The target was a DUF3024 domain-containing protein from Saprospirales: MKSKDIQKGTTPEQAHELLYKYHEFIRPPEEIRNKLDIGYSFDGRYIEFFEIRPDWTDKTIIRHHPYAKIRYVKAHGVWRLFWRRASGKWETYKPFPESSDLGDLLEVIDEDSYGCFKG

The starting design was a 71-residue minibinder: QSEFLFLFAISTRYRDEDGEERKEREWVLAAEDELTPEQREIVEAYLRTGRRYSADDGEGKRIYVWELPAQ

Predicted structure:
Amino acid sequence: MKSKDIQKGTTPEQAHELLYKYHEFIRPPEEIRNKLDIGYSFDGRYIEFFEIRPDWTDKTIIRHHPYAKIRYVKAHGVWRLFWRRASGKWETYKPFPESSDLGDLLEVIDEDSYGCFKG
Amino acid sequence: QSEFLFLFAISTRYRDEDGEERKEREWVLAAEDELTPEQREIVEAYLRTGRRYSADDGEGKRIYVWELPAQ
């Protein structure tokens, strides 16, 4: 039993709380959220992070600009990280493409060592 | 005078007394004429290169910058 614990990592069920806490950490202060906010979605398999900004021309239109996507692969118990190219296509984040620990990927996104997620 | 505001997210890493790595984040909003010399250097590098962040090597500090409309 103990040798099989190498598959221990963040499950999709555990991911909800981690994402909630991470989201609270990365959001700008309330007073500037009408100019820039950060959001995410999670459907049990796919996590997507996006910037939330009013349209430059029509401030009544709110735009989402996705910058990171994470996919849970149940068969291997791992999360896989993708970044969004300028073309709008998602590509594997080759410097750190996967981890069984979701927190590792959140840290990689936050560090953004190669400017792939936030420029 | 400026049609942009600059928003800085300043993230700092340190180890607490139990040896656990911690991260703190501070947000600073500034108009162009309010930039400190350090902030101006970050903005100028961003405008030249498109890279949104600056790192302080070995200190665990990351600074991210966004351009936001003033209105």

All structures here were generated computationally, and the effects on binding were predicted from those models, not measured.

The binder laid three strands across a site that was hydrophobic in the middle and acidic on one side. Binder W27, L7 and W66 covered the target's P28, P29, I32 and L36, while binder R13, K23 and R25 formed salt bridges with the target's E107, D110 and E111. Binder F4 and P69 rested against target W56, and binder loop residues 51 to 53 reached the target's C-terminal tail.

Y64→F + E67→I ranked better than the start. Losing the hydroxyl cost binder position 64 its hydrogen bond to the backbone of target D110, but the ring stayed against target K118. Binder I67, like the glutamate, only brushed the target. Binder K23 gained a salt bridge to target E111, while the binder loop gave up some backbone hydrogen bonds. Isoleucine may simply have suited the strand, though the two swaps could not be separated. This mutant became the baseline, the design to build on and compare against.

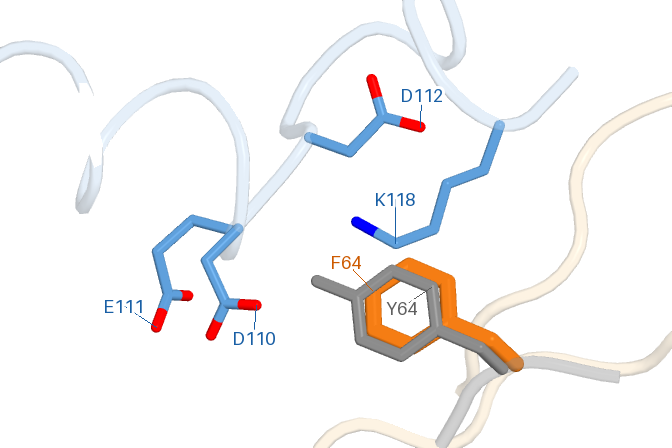
Y64→F beside target D110, E111 and K118, with the old side chain gray, the new one orange and target residues blue. Throughout, dashed lines are the polar contacts of just the one model drawn; the discussion ignores those that don't recur across predictions.

Computed binding fell sharply with W27→Y + W66→D + L68→I + P69→F. The mutant could not be placed reliably, so there were no new contacts to read. Both tryptophans had gone, W27 from the target's P28 and P29 and W66 from its L36 and E51, which plausibly removed too much packing at once.

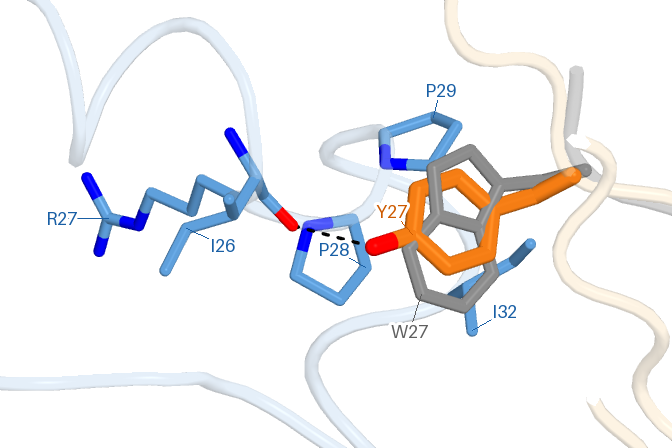
W27→Y with target R27, P28, P29 and I32.

E24→R + Q71→I left the ranking about level and was not kept. Binder position 24 only grazed target F25 with either charge. The backbone hydrogen bond from binder position 71 to target K59 disappeared, while binder R51 regained one to target S113, perhaps an even trade.

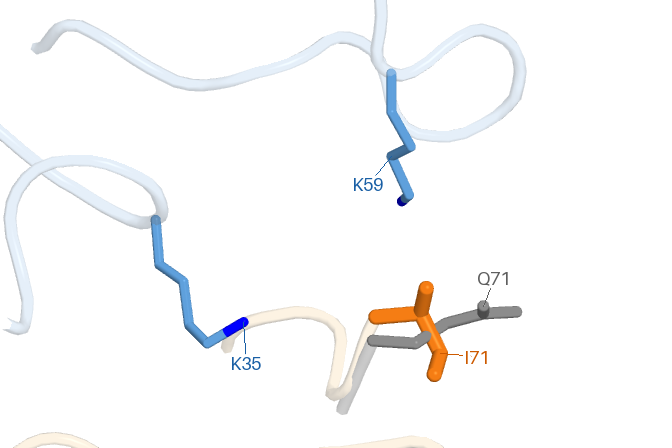
Q71→I with target K35 and K59.

With L7→A + E20→R + Y46→K + S54→P, computed binding went up, and all four swaps entered the baseline. Binder L7 had lain against target I32 and L36. With alanine there, binder W27 left target R27 and took up I32, L36 and I38, so the smaller neighbour may have let the indole settle further into the hydrophobic patch. Binder R52 also moved away from the like-charged target R53, though it lost a hydrogen bond to target K118. The other three new side chains made little or no contact.

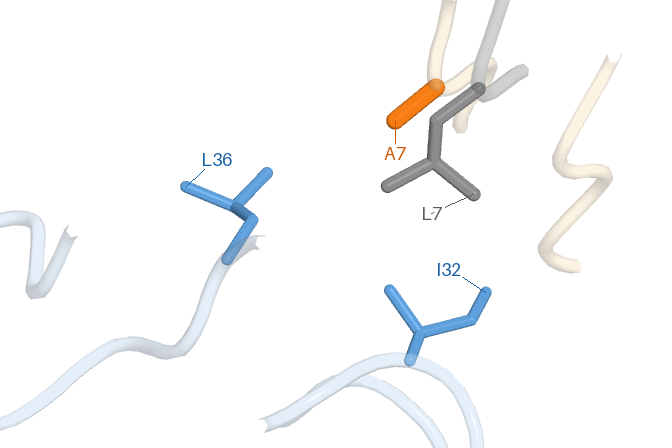
L7→A with target I32 and L36.

L29→R + L68→K ranked far worse and gave no dependable pose. The binder leucines had packed against the target, L29 on I32 and L68 on K35 and R53. Positive charges probably fitted badly beside a hydrophobic residue and a pair of basic ones.

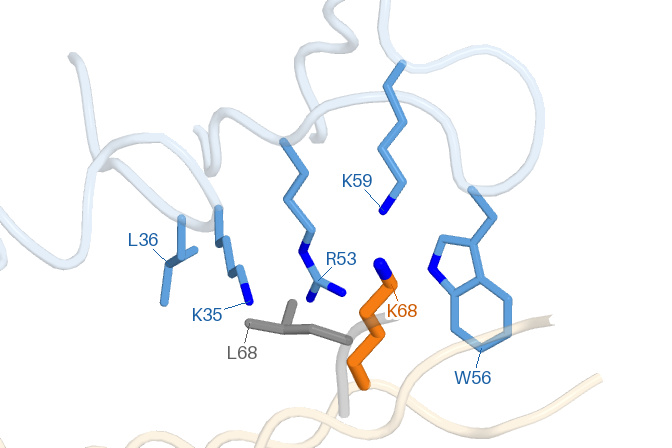
L68→K with target K35, L36 and R53.

K46→Y + F64→Q lowered computed binding. Binder F64 had leaned on target D112 and K118, whereas glutamine found no lasting partner, and the backbone hydrogen bond from binder I67 to target R53 was lost. Since binder K46 had only skimmed target G119, the missing ring seemed the likelier cause.

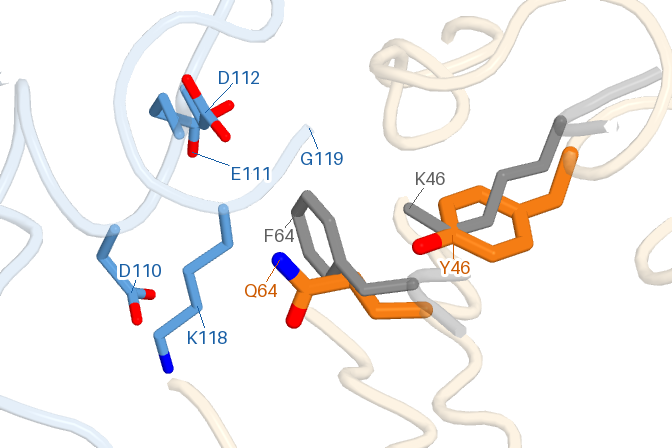
F64→Q and K46→Y with target D112, K118 and G119.

K46→Y + R52→N made no appreciable difference to computed binding. Here binder Y46 hydrogen-bonded to the backbone of target G119, and binder position 52 moved from target G115 to K118 and G119. The loop picked up further contacts along the tail, but binder W27 slipped off target I38, possibly cancelling the gain. The baseline stood.

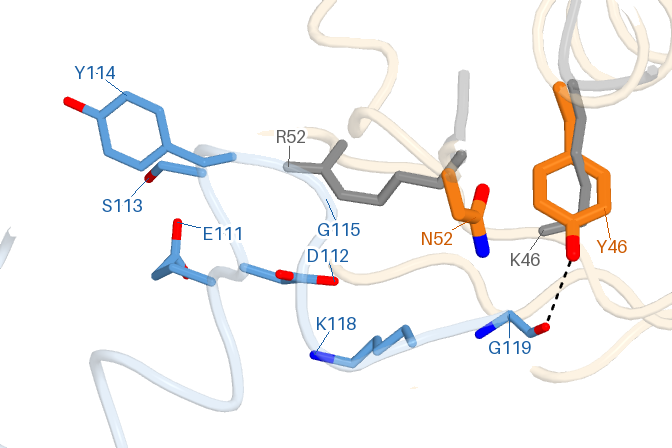
R52→N and K46→Y with target G115, K118 and G119.

The mutant W66→I + I67→Y ranked far worse. Binder W66 had spanned target L36, K118 and G119 while hydrogen-bonding to E51, and isoleucine kept none of this. The binder shifted, so that its I63 took over the backbone bond to target R53, its Y67 met target K118, and its W27 left target I32 and I38. This suggested that the original pair helped set the strand's register.

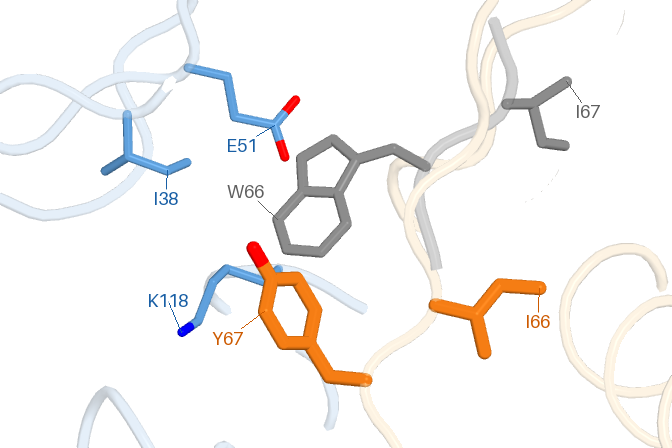
W66→I and I67→Y with target I38, E51 and K118, the old binder laid onto the new pose.

Computed binding went down for R52→N + W66→V. Valine still reached target L36, but not E51 or the tail, and binder I67 lost its bond to target R53. Binder N52 hydrogen-bonded to the backbone of target K118. Because R52→N had been tolerated in another pairing, suspicion fell on the smaller side chain at 66.

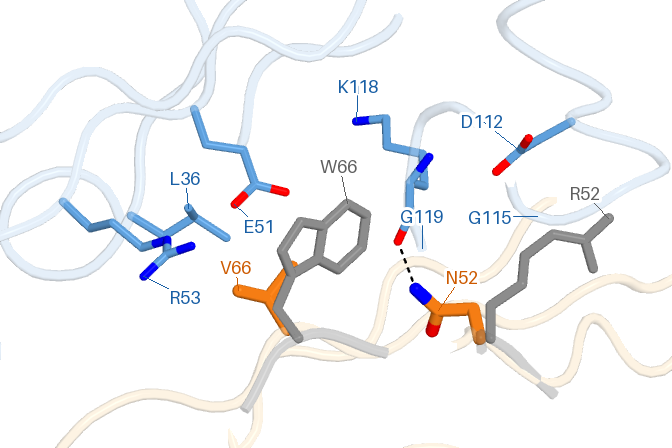
W66→V and R52→N with target L36, E51, R53 and K118.

R25→W + W27→L + P69→V + Q71→Y sent computed binding steeply down, with no trustworthy placement. In the baseline, binder R25 had paired with target D110, and binder W27 had covered the target's P28, P29, I32, L36 and I38. Losing the salt bridge and the broad ring together could have been enough.

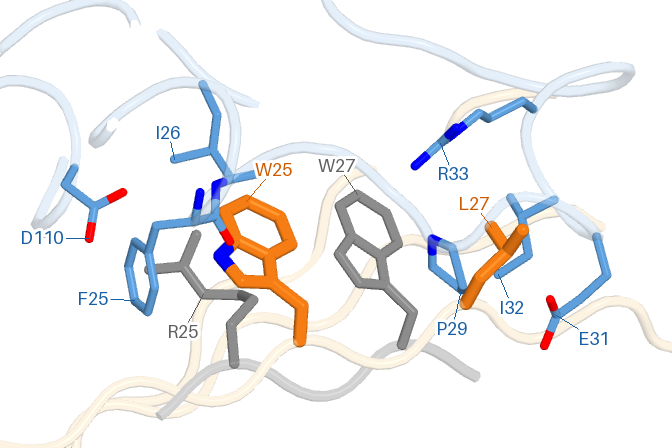
R25→W and W27→L with target F25, P29, I32 and D110, the mutant laid onto the earlier design's pose.

W66→Y + P69→R ranked about even with the baseline, which was retained. Tyrosine packed against target L36, E51 and G119 without the tryptophan's hydrogen bond. Binder R69 stayed on target W56 and added a hydrogen bond to its backbone, while binder L68 lost its packing. An aromatic ring at 66 apparently did much of the job, although R69 may have offset a loss.

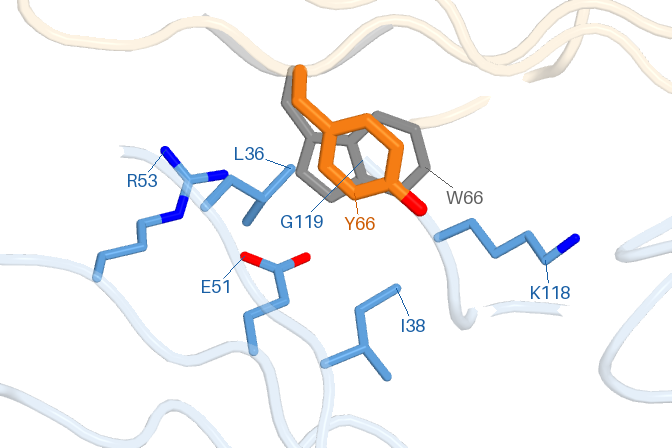
W66→Y with target L36, E51, K118 and G119.

A large drop in computed binding followed L5→W + K23→Y + R52→T + P69→Q. Binder Y23 still touched target F25 but could not replace the lysine's salt bridges to E107, D110 and E111, and binder R62 lost its own to target E111. Binder W5 and T52 made only glancing contact, while binder Q69 held on to target W56. Weaker pairing with the acidic patch was the most evident candidate.

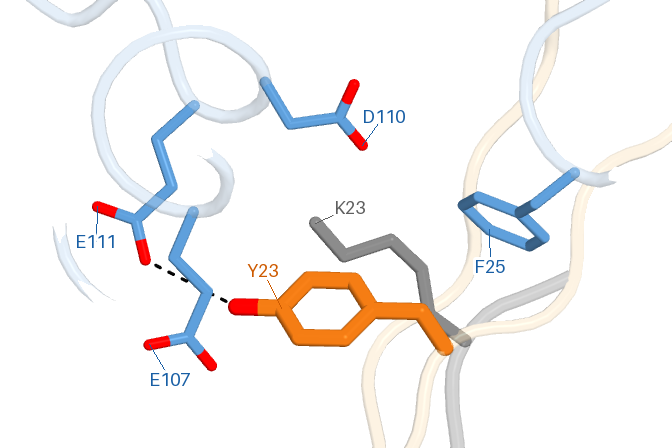
K23→Y with target F25, E107, D110 and E111.

R13→Y + W27→Q + V65→E + P69→R ranked far worse, and its position on the target was uncertain. P69→R had been tolerated earlier. More probably the damage came from removing binder R13's salt bridges and offering glutamine to the hydrophobic patch, though binder E65 could have contributed.

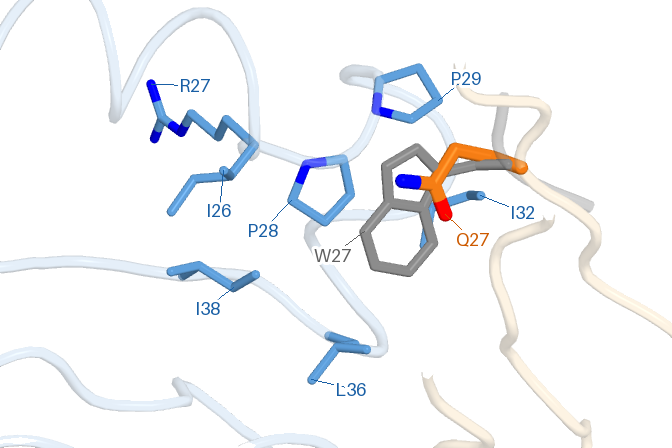
W27→Q with target P28, P29, I32, L36 and I38, the mutant laid onto the earlier design's pose.

L29→Y + W66→D ranked worse. Binder Y29 kept the contact with target I32. Binder D66 gained a salt bridge to target R53 but sat close to the like-charged target E51, and binder W27 withdrew from target L36 and I38. The new ion pair seemingly did not make up for the repulsion and lost packing.

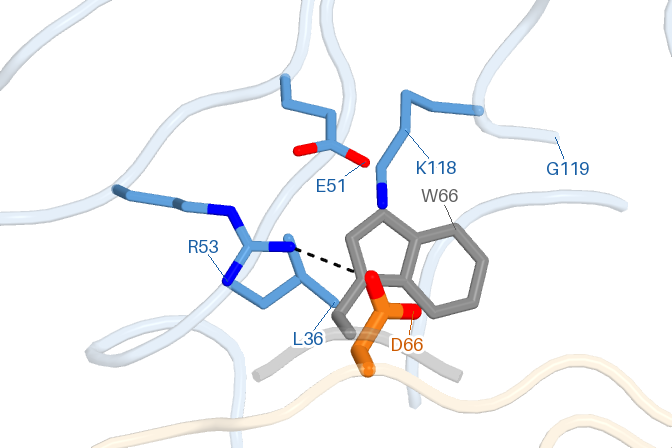
W66→D with target L36, E51 and R53.

With F4→P + R13→L, computed binding declined. Proline scarcely reached target W56, where the phenyl ring had packed, and leucine could not pair with target E107 or E111. Binder K23 and R62 also lost their bridges to target E111, hinting that these charges worked as a network.

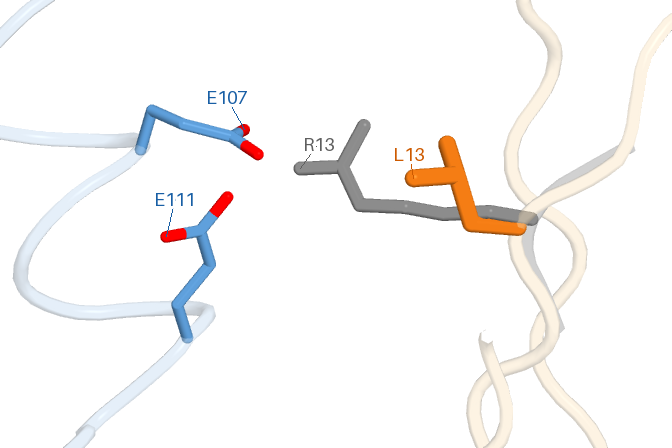
R13→L with target E107 and E111.

F4→I + R13→P + R62→W + L68→M ranked far below the baseline. The pose moved, and binder positions 4, 13 and 62 all disengaged, leaving M68, on target K35 and L36, as the only swapped residue in steady contact. Target E111 lost its salt bridges, and proline may also have disturbed the binder's first strand.

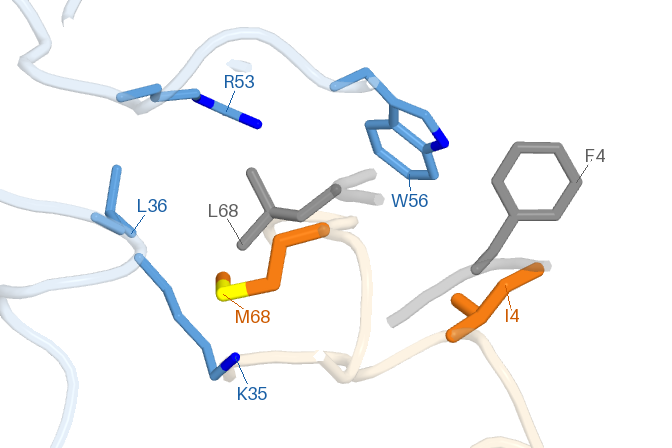
L68→M and F4→I with target K35, L36, R53 and W56.

Computed binding went far down with W27→E + W66→N, and no convincing complex emerged. Only the two interface tryptophans had changed, both neighbours of target L36. Smaller polar residues evidently could not stand in for the pair, though each swap's share remained unknown.

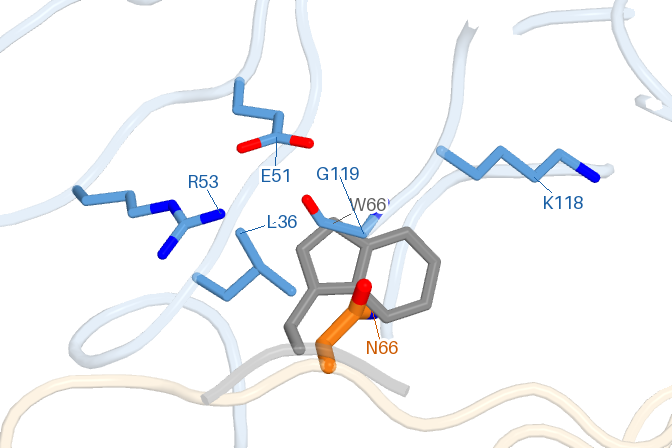
W66→N with target L36, E51 and K118, the mutant laid onto the earlier design's pose.

P54→T + A55→S raised computed binding and was kept. Binder P54 had made no lasting contact, whereas T54 hydrogen-bonded to the backbone of target D112. Binder S55 stayed clear of the target, but binder R52 gained packing against target F117 and K118 and a hydrogen bond to the F117 backbone. Releasing the proline's constraint may have let the loop fit the tail more closely.

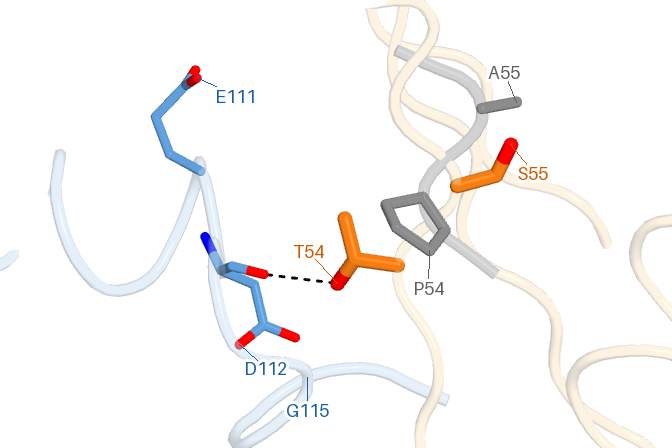
P54→T and A55→S with target E111, D112 and G115.

That mutant was the best overall, ranking far better than the start with a confidently predicted interface. It carried L7→A + E20→R + Y46→K + S54→T + A55→S + Y64→F + E67→I.

Its sequence was: QSEFLFAFAISTRYRDEDGRERKEREWVLAAEDELTPEQREIVEAKLRTGRRYTSDDGEGKRIFVWILPAQ

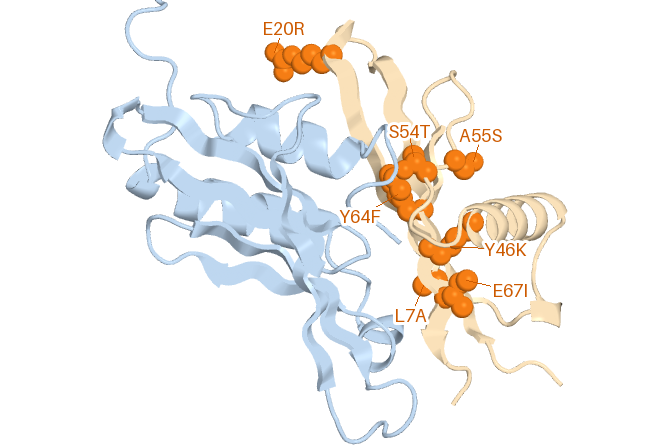
The final complex, with the target pale blue, the binder pale orange and side chains that differ from the start as orange spheres.

Swaps always came in groups, so preferences at single positions remained inferences. The predictions favored two large aromatics at the centre of the binder: tryptophan at 27 against target P28, P29, I32, L36 and I38, perhaps helped by a small residue at 7, and tryptophan or possibly tyrosine at 66 beside target L36 and E51. They favored basic side chains at binder 13, 23, 25 and 62, facing target E107, D110 and E111. Around these, the best design had leucines at 5, 29 and 68 along target I32, K35 and L36, phenylalanines at 4 and 64 on target W56 and K118 respectively, and R52 and T54 hydrogen-bonding to the backbone of the target's tail. Binder positions 24, 69 and 71 looked more forgiving. The predictions went against designs that replaced W27, put a non-aromatic residue at 66, made both 29 and 68 positive, or removed the basic residues facing the acidic patch.